Scientist: The target is a DUF4254 domain-containing protein from Nocardia, and the site is a mostly helical surface. The binder is an antibody Fv.

Target sequence: MTTGQLPAKHQVLQACRGDHPEDNPLLRCAHELTTLHERRISADRRSADEIDALRASLVRDIDRWITVQLPPAHGAAHVHTETVGAVIDRLAQFTANAYAALASASEWDLWDAWQRLAELAVGYDDLAAEVCAGVRRLPGAS

Starting design: VH: QITLKESGPTLVKPTQTLTLTCTFSGFSDDNSEGVDSWIRQPPGKALEWLALILGNDSKSNNPSLKSRLTVTKDTSKNQVVLTMTNMDPVDTATYYCARRKLFRPPRYWGQGTLVTVSS VL: DIQMTQSPSSLSTSVGDRVTITCRASQGFIIFMAWYQQKPGKAPKLLIYEDVTLESGVASRFSGSGSGTDFTFTISSLQPEDVATYFCQQLDLFLLTFGQGTKLEIK

Modelled complex:
Amino acid sequence: MTTGQLPAKHQVLQACRGDHPEDNPLLRCAHELTTLHERRISADRRSADEIDALRASLVRDIDRWITVQLPPAHGAAHVHTETVGAVIDRLAQFTANAYAALASASEWDLWDAWQRLAELAVGYDDLAAEVCAGVRRLPGAS
Amino acid sequence: QITLKESGPTLVKPTQTLTLTCTFSGFSDDNSEGVDSWIRQPPGKALEWLALILGNDSKSNNPSLKSRLTVTKDTSKNQVVLTMTNMDPVDTATYYCARRKLFRPPRYWGQGTLVTVSS
Amino acid sequence: DIQMTQSPSSLSTSVGDRVTITCRASQGFIIFMAWYQQKPGKAPKLLIYEDVTLESGVASRFSGSGSGTDFTFTISSLQPEDVATYFCQQLDLFLLTFGQGTKLEIK
């Protein structure tokens, strides 16, 4: 409860790829979000709307679970602009995009997709550490 | 189980072109995202990545050696070929081929072949 | 252009001792660190990937930790069979950047 309660970036990325997911609600949702993003790439508008509703539900599930896990933020803590669930959803999206780019003939498309995924993953680790330490507050802290 | 074996000359004179072939055998469940790589190690020194080729034939070379390297793949022969031009004594090294999954480090390595560049 | 600085370059210690080897990247951006063991005349053997994950069949005395630019490899209790050179390796999708190695010996 006091430290290290959120998964690290390597666990989240492993979960997104379906590699040995742990019995952790955040990691299960990360895997499901990645699967939804893979389906969304070629979905028509109606299917995309249904997928987006499922993604929103998963994001809320992540954020609800995190609220139970986290210590109270310090009074001077900086408020972060996105929830952890939203960041996990973007990690899942960027993972799906990186795998889709693998089918592309363009080295630059794959490199670009990887760069975006890598930068977000490092940012997630920084966010998770600060939120767990109470020096950063999430939007809507509910 | 995948095995890899490097083949080619063990002695090359300065300015000559080196051609090495990596032959794969014994495939298993790791084939879906295979990335074939060439890596070298000068005696007593660090490993240095040279080049890779993806399953879709996309290629990338180490920028410091880019103009000297060509990598090609022949899936019908289960072979990847590295060509390195204008060899110099500083290129003396053990040359490895290796296979990895995307997002993973090289897991399967050949035994390596020592290439000596000298007059 | 990312360079990996591994330290120490060599280490001599006793069976049963805790061994710590560090790698530092020249830039503040490393996605995943891997650690290899290499014995003379042999290809590298992967021990740890994705910062902390043990490869199948690797003894639990080996571990990895760290984040950002600073990563640590640890042998909790050195065994005679652990005499080897150890390398860190930064994994970026296409780019593999290796540390210069740490030669580990027993006193």

Colleague: Every structure and binding change here is a computed prediction, not an observation. Numbering runs sequentially along each chain. Binder residues are marked heavy or light, and unmarked residues are the target's.

Scientist: The first candidate is heavy D30S + light F29V. Heavy D30 in CDR-H1 makes no lasting contact, while light F29 in CDR-L1 lies against A118, E119 and V122. Is the change favourable?

Colleague: It is predicted to be neutral, so the starting design stays. The serine makes no lasting contact either, and the valine keeps only V122, suggesting that the ring's other contacts add little.

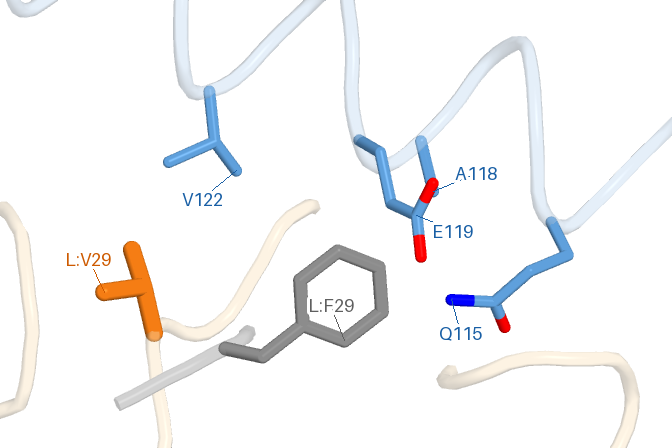
Light F29V is shown near target A118, E119 and V122, with the old side chain gray, the new one orange and target residues blue. In every panel, a dashed line is a polar contact in that particular model; only those that persist from model to model count as bonds in the text.

Scientist: Light I30 in CDR-L1 grazes K9 and V122, and light L95 in CDR-L3 grazes W111. Might light I30W + light L95M bind more poorly?

Colleague: No, similar binding is expected, and neither is kept. The tryptophan meets A118, the methionine has no stable contact, and the binder shifts. Gains and losses elsewhere may cancel out.

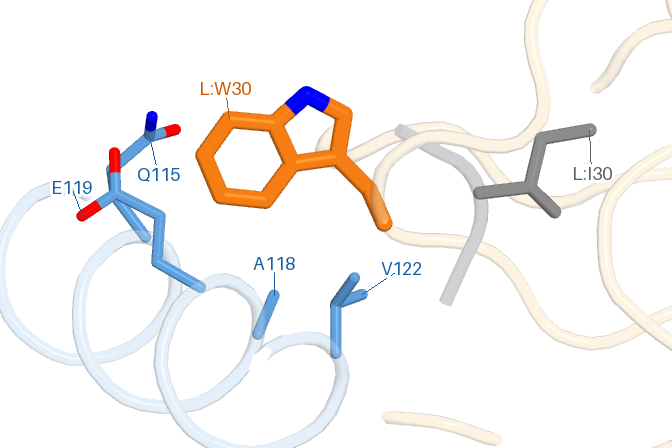
Light I30W is shown with target Q115, A118, E119 and V122.

Scientist: Heavy S58 in CDR-H2 hydrogen-bonds to the backbone of A105. Is heavy S58L tolerated without loss of affinity?

Colleague: Yes, predicted affinity even improves, making this the running best. Leucine gives up the hydrogen bond and rests against S106 and E107. The added packing probably outweighs a bond that water could also supply.

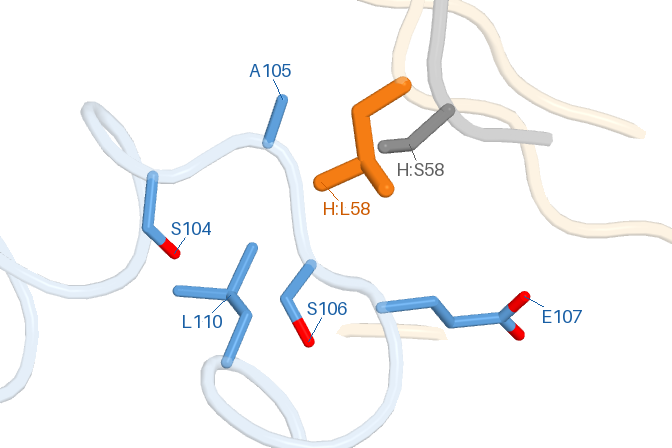
Heavy S58L is shown with target A105, S106 and E107.

Scientist: Next is heavy L102F + light M33L. Heavy L102 in CDR-H3 touches the target's own L102, while light M33 in CDR-L1 has no regular partner on the target. Does this favour binding?

Colleague: Yes, the prediction is favourable, and both join the running best. Phenylalanine reaches L110 as well as L102, although the hydrogen bonds from heavy N56 and heavy S60 disappear. Broader hydrophobic coverage is a plausible reason, but light L33, still off the interface, could contribute indirectly.

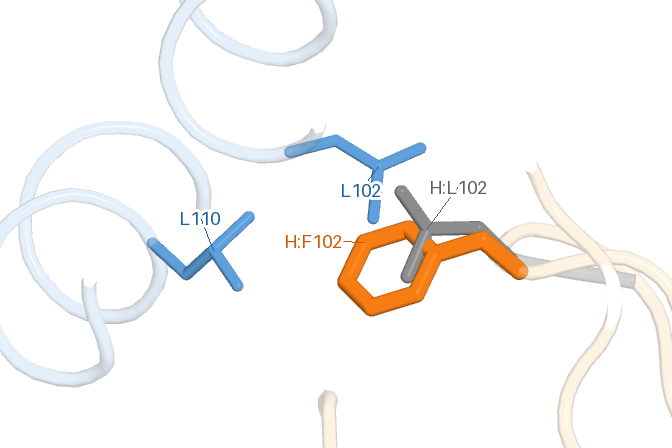
Heavy L102F is shown with target L102 and L110.

Scientist: In CDR-L1, light I31 contacts W114 and A118 and makes a backbone hydrogen bond to K9, while light F32 sits against L13 and W114. Might light I31N + light F32L weaken binding?

Colleague: Yes, far poorer binding is expected, so both are dropped. Asparagine loses steady contact, and leucine retains only W114. Light I30 picks up W114 and A118, but apparently cannot replace the lost nonpolar surface.

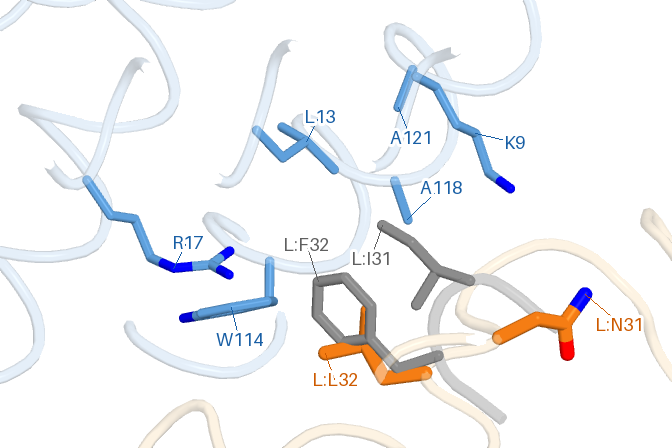
Light I31N + light F32L is shown with target K9, L13, W114 and A118.

Scientist: Heavy F102 covers L102 and L110, and light F94 in CDR-L3 covers E107, L110 and W111. Is heavy F102I + light F94Y tolerated?

Colleague: No, predicted affinity falls, and the running best stands. Isoleucine keeps both partners, but tyrosine keeps only W111, while heavy L58 gains L110. The added hydroxyl may fit poorly here, though either substitution could be responsible.

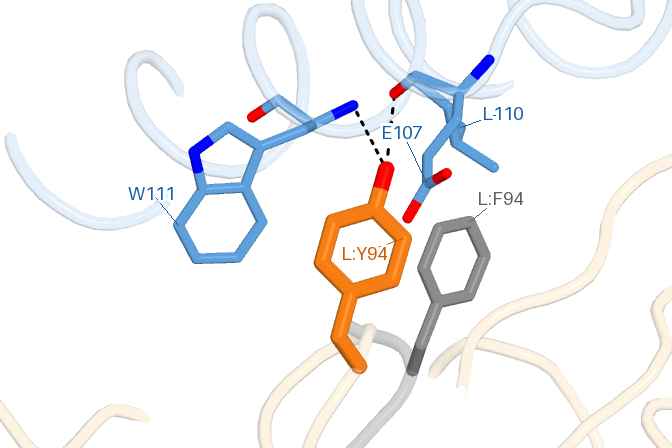
Light F94Y is shown with target E107, L110 and W111.

Scientist: Heavy F103 in CDR-H3 lies against R17, Y99 and W114. Light D92 in CDR-L3 touches W111 and hydrogen-bonds to W114. Is heavy F103E + light D92K favourable?

Colleague: No, it is predicted to be strongly unfavourable and is discarded. Glutamate touches R17 and hydrogen-bonds to Y99, and lysine keeps W111. Both lose W114, as do light I31 and light F32. Uncovering that large hydrophobic ring probably costs more than the new bond returns.

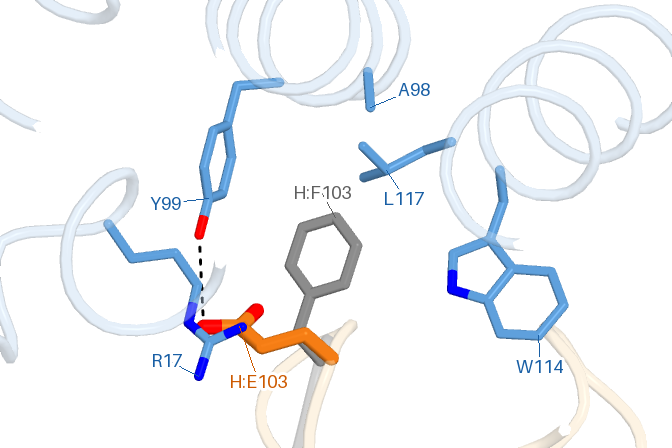
Heavy F103E is shown with target R17, Y99 and W114.

Scientist: Heavy F103L + light L93V replaces the same phenylalanine, along with a CDR-L3 leucine touching L110, W111 and W114. Might it bind more poorly?

Colleague: Yes, poorer binding is expected, and neither is carried forward. Heavy L103 holds W114 but loses R17 and Y99, while light V93 loses L110. Leucine may be too small to span the ring's partners, though this pair cannot establish that.

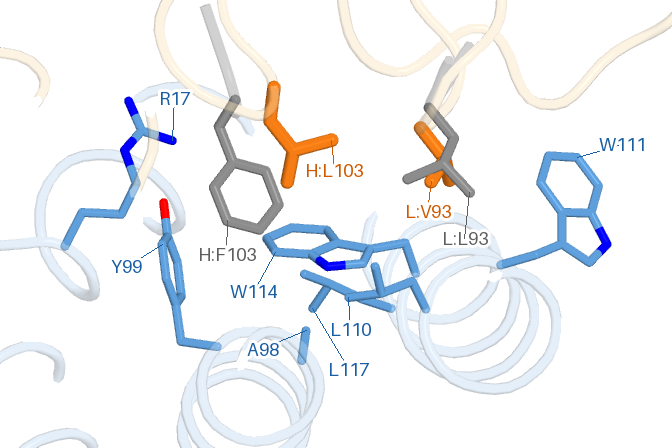
Heavy F103L + light L93V is shown with target R17, Y99, L110, W111 and W114.

Scientist: Light F32 contacts L13 and W114, and light L91 in CDR-L3 only brushes W114. Does light F32Y + light L91I preserve affinity?

Colleague: No, computed affinity drops, so the running best is unchanged. Tyrosine keeps both contacts and adds a hydrogen bond to R17, and isoleucine settles against W114. However, the hydrogen bonds from light I31 to K9 and light D92 to W114 vanish, so the local gains may disturb their neighbours.

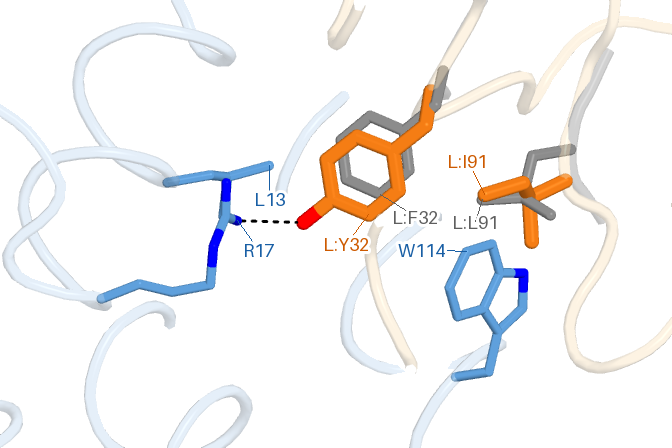
Light F32Y + light L91I is shown with target L13, R17 and W114.

Scientist: Light F29 now touches E119 and V122, and light L93 still touches L110, W111 and W114. Is light F29V + light L93V a favourable change?

Colleague: Yes, it is predicted to be favourable and becomes the running best. Light V29 keeps V122, and light V93 keeps both tryptophans. Light L91 gains packing against W114, while light I31 loses its bond to K9. Smaller side chains may let the loops settle, but the contacts do not clearly explain the gain. Both substitutions also appear in discarded pairs, so a pair's outcome is no verdict on each member.

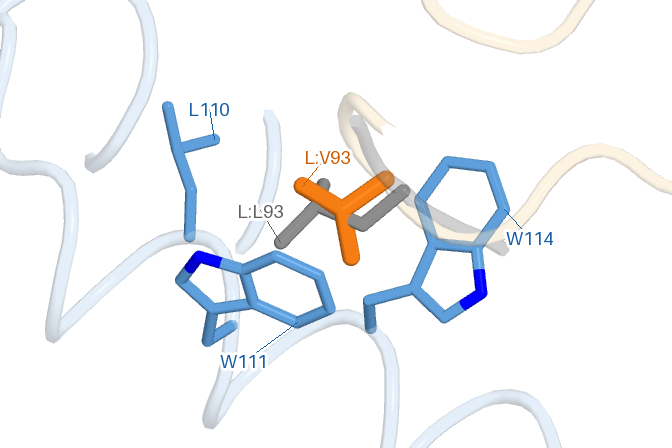
Light L93V is shown with target L110, W111 and W114.

Scientist: Heavy E33 in CDR-H1 rests against Y99. Might heavy E33D bind less well?

Colleague: Yes, weaker binding is expected, so glutamate stays. Aspartate only skims Y99 and L102. It has the same charge but is one methylene shorter, which points to lost reach.

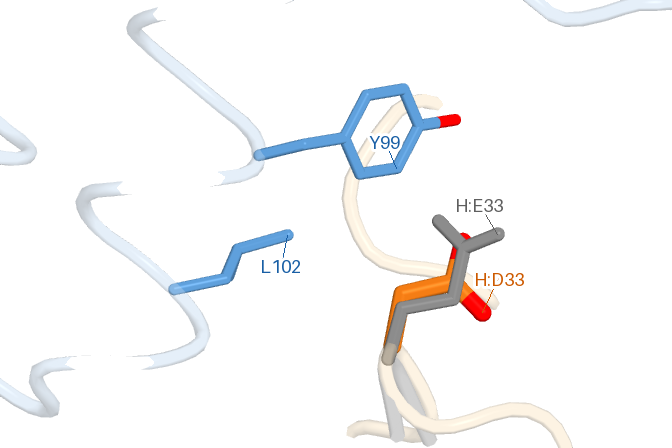
Heavy E33D is shown with target Y99 and L102.

Scientist: Heavy F103 now contacts R17, A98, Y99 and W114, and light V29 contacts V122. Is heavy F103L + light V29L tolerated?

Colleague: No, much of the predicted affinity is lost, and the pair is set aside. Heavy L103 keeps only W114, and light L29 trades V122 for E119. Light F32 and light L91 also lose W114, suggesting that the packing around it loosens.

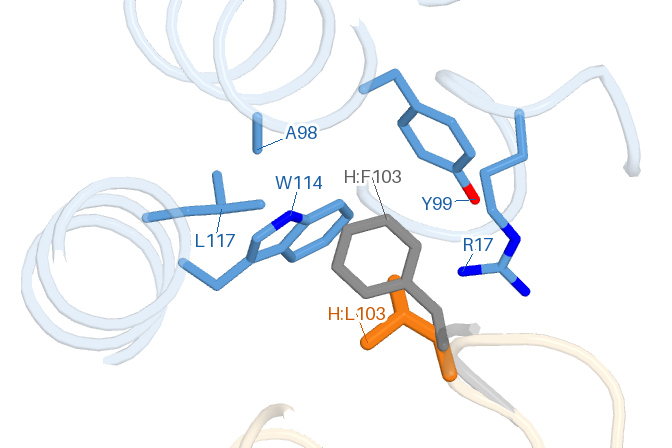
Heavy F103L is shown with target R17, A98, Y99 and W114.

Scientist: Heavy F103L + light E55Q removes that same ring and changes a CDR-L2 residue with no persistent target contact. Is that favourable?

Colleague: No, the prediction is strongly unfavourable, and neither is kept. Leucine touches Y99 and W114 but misses R17 and A98, while light Q55 stays off the interface. Heavy F103 is never changed alone, but every candidate replacing it fares worse, so its ring probably matters.

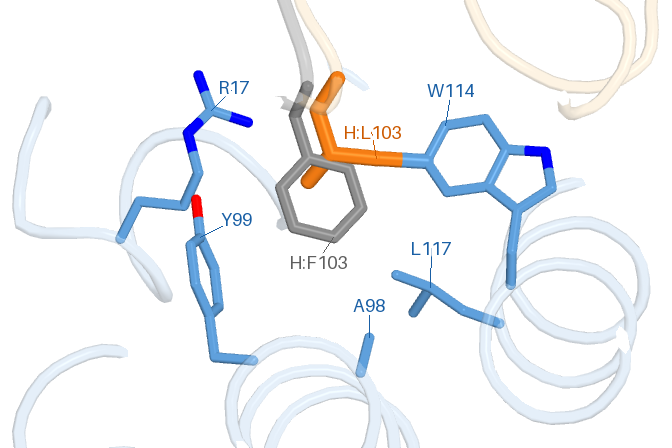
Heavy F103L is shown beside target R17, A98, Y99, W114 and L117.

Scientist: Light E50 in CDR-L2 touches and hydrogen-bonds to Q14 and forms a salt bridge with R17. Light D92 touches W111 and hydrogen-bonds to W114. Might light E50D + light D92F bind more poorly?

Colleague: No, modelled binding is similar, and the running best stays. Aspartate preserves the Q14 bond and R17 bridge and touches H10. Phenylalanine lies against W111, W114 and Q115, perhaps offsetting the lost hydrogen bond.

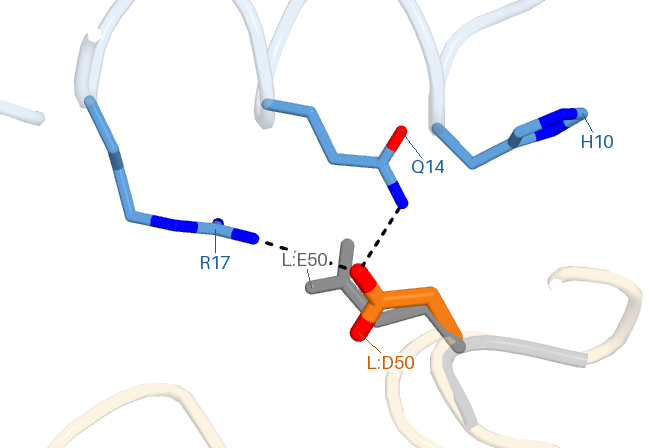
Light E50D is shown with target H10, Q14 and R17.

Scientist: Which design is best overall?

Colleague: It carries heavy S58L + heavy L102F + light F29V + light M33L + light L93V. It is predicted to bind far better than the start, with moderate confidence in the modelled interface.

Final design: VH: QITLKESGPTLVKPTQTLTLTCTFSGFSDDNSEGVDSWIRQPPGKALEWLALILGNDLKSNNPSLKSRLTVTKDTSKNQVVLTMTNMDPVDTATYYCARRKFFRPPRYWGQGTLVTVSS VL: DIQMTQSPSSLSTSVGDRVTITCRASQGVIIFLAWYQQKPGKAPKLLIYEDVTLESGVASRFSGSGSGTDFTFTISSLQPEDVATYFCQQLDVFLLTFGQGTKLEIK

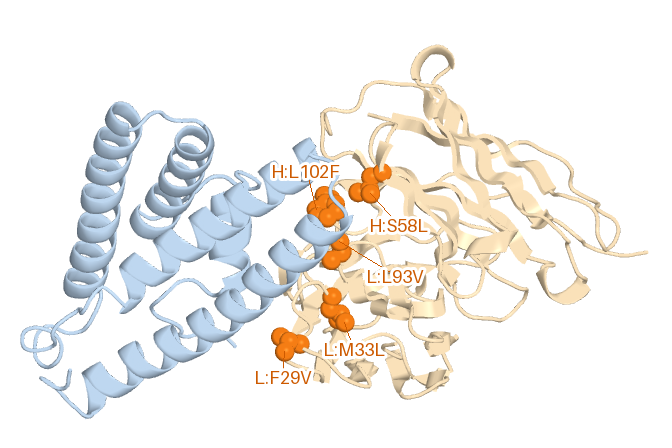
The final complex is shown with the target pale blue, the binder pale orange and side chains that differ from the start as orange spheres.

Scientist: What does this target want from a binder?

Colleague: The predictions favour hydrophobic coverage of W114 and the surface around Y99, L102, L110 and W111. Aromatic rings at heavy F102, heavy F103, light F32 and light F94 supply it, with aliphatic packing from heavy L58, light I31 and light L91. Compact valines are favoured together at light 29 and light 93, while heavy E33 appears to need its length.

The polar contacts come from acidic light E50 and light D51 pairing with R17 and K9, heavy R104 pairing with D19, and light D92 bonding to W114, although light E50D + light D92F is tolerated. Allowing for the ambiguity of paired substitutions, the predictions argue against shrinking or charging heavy F103, making light I31 polar, or adding hydroxyls to light F32 and light F94.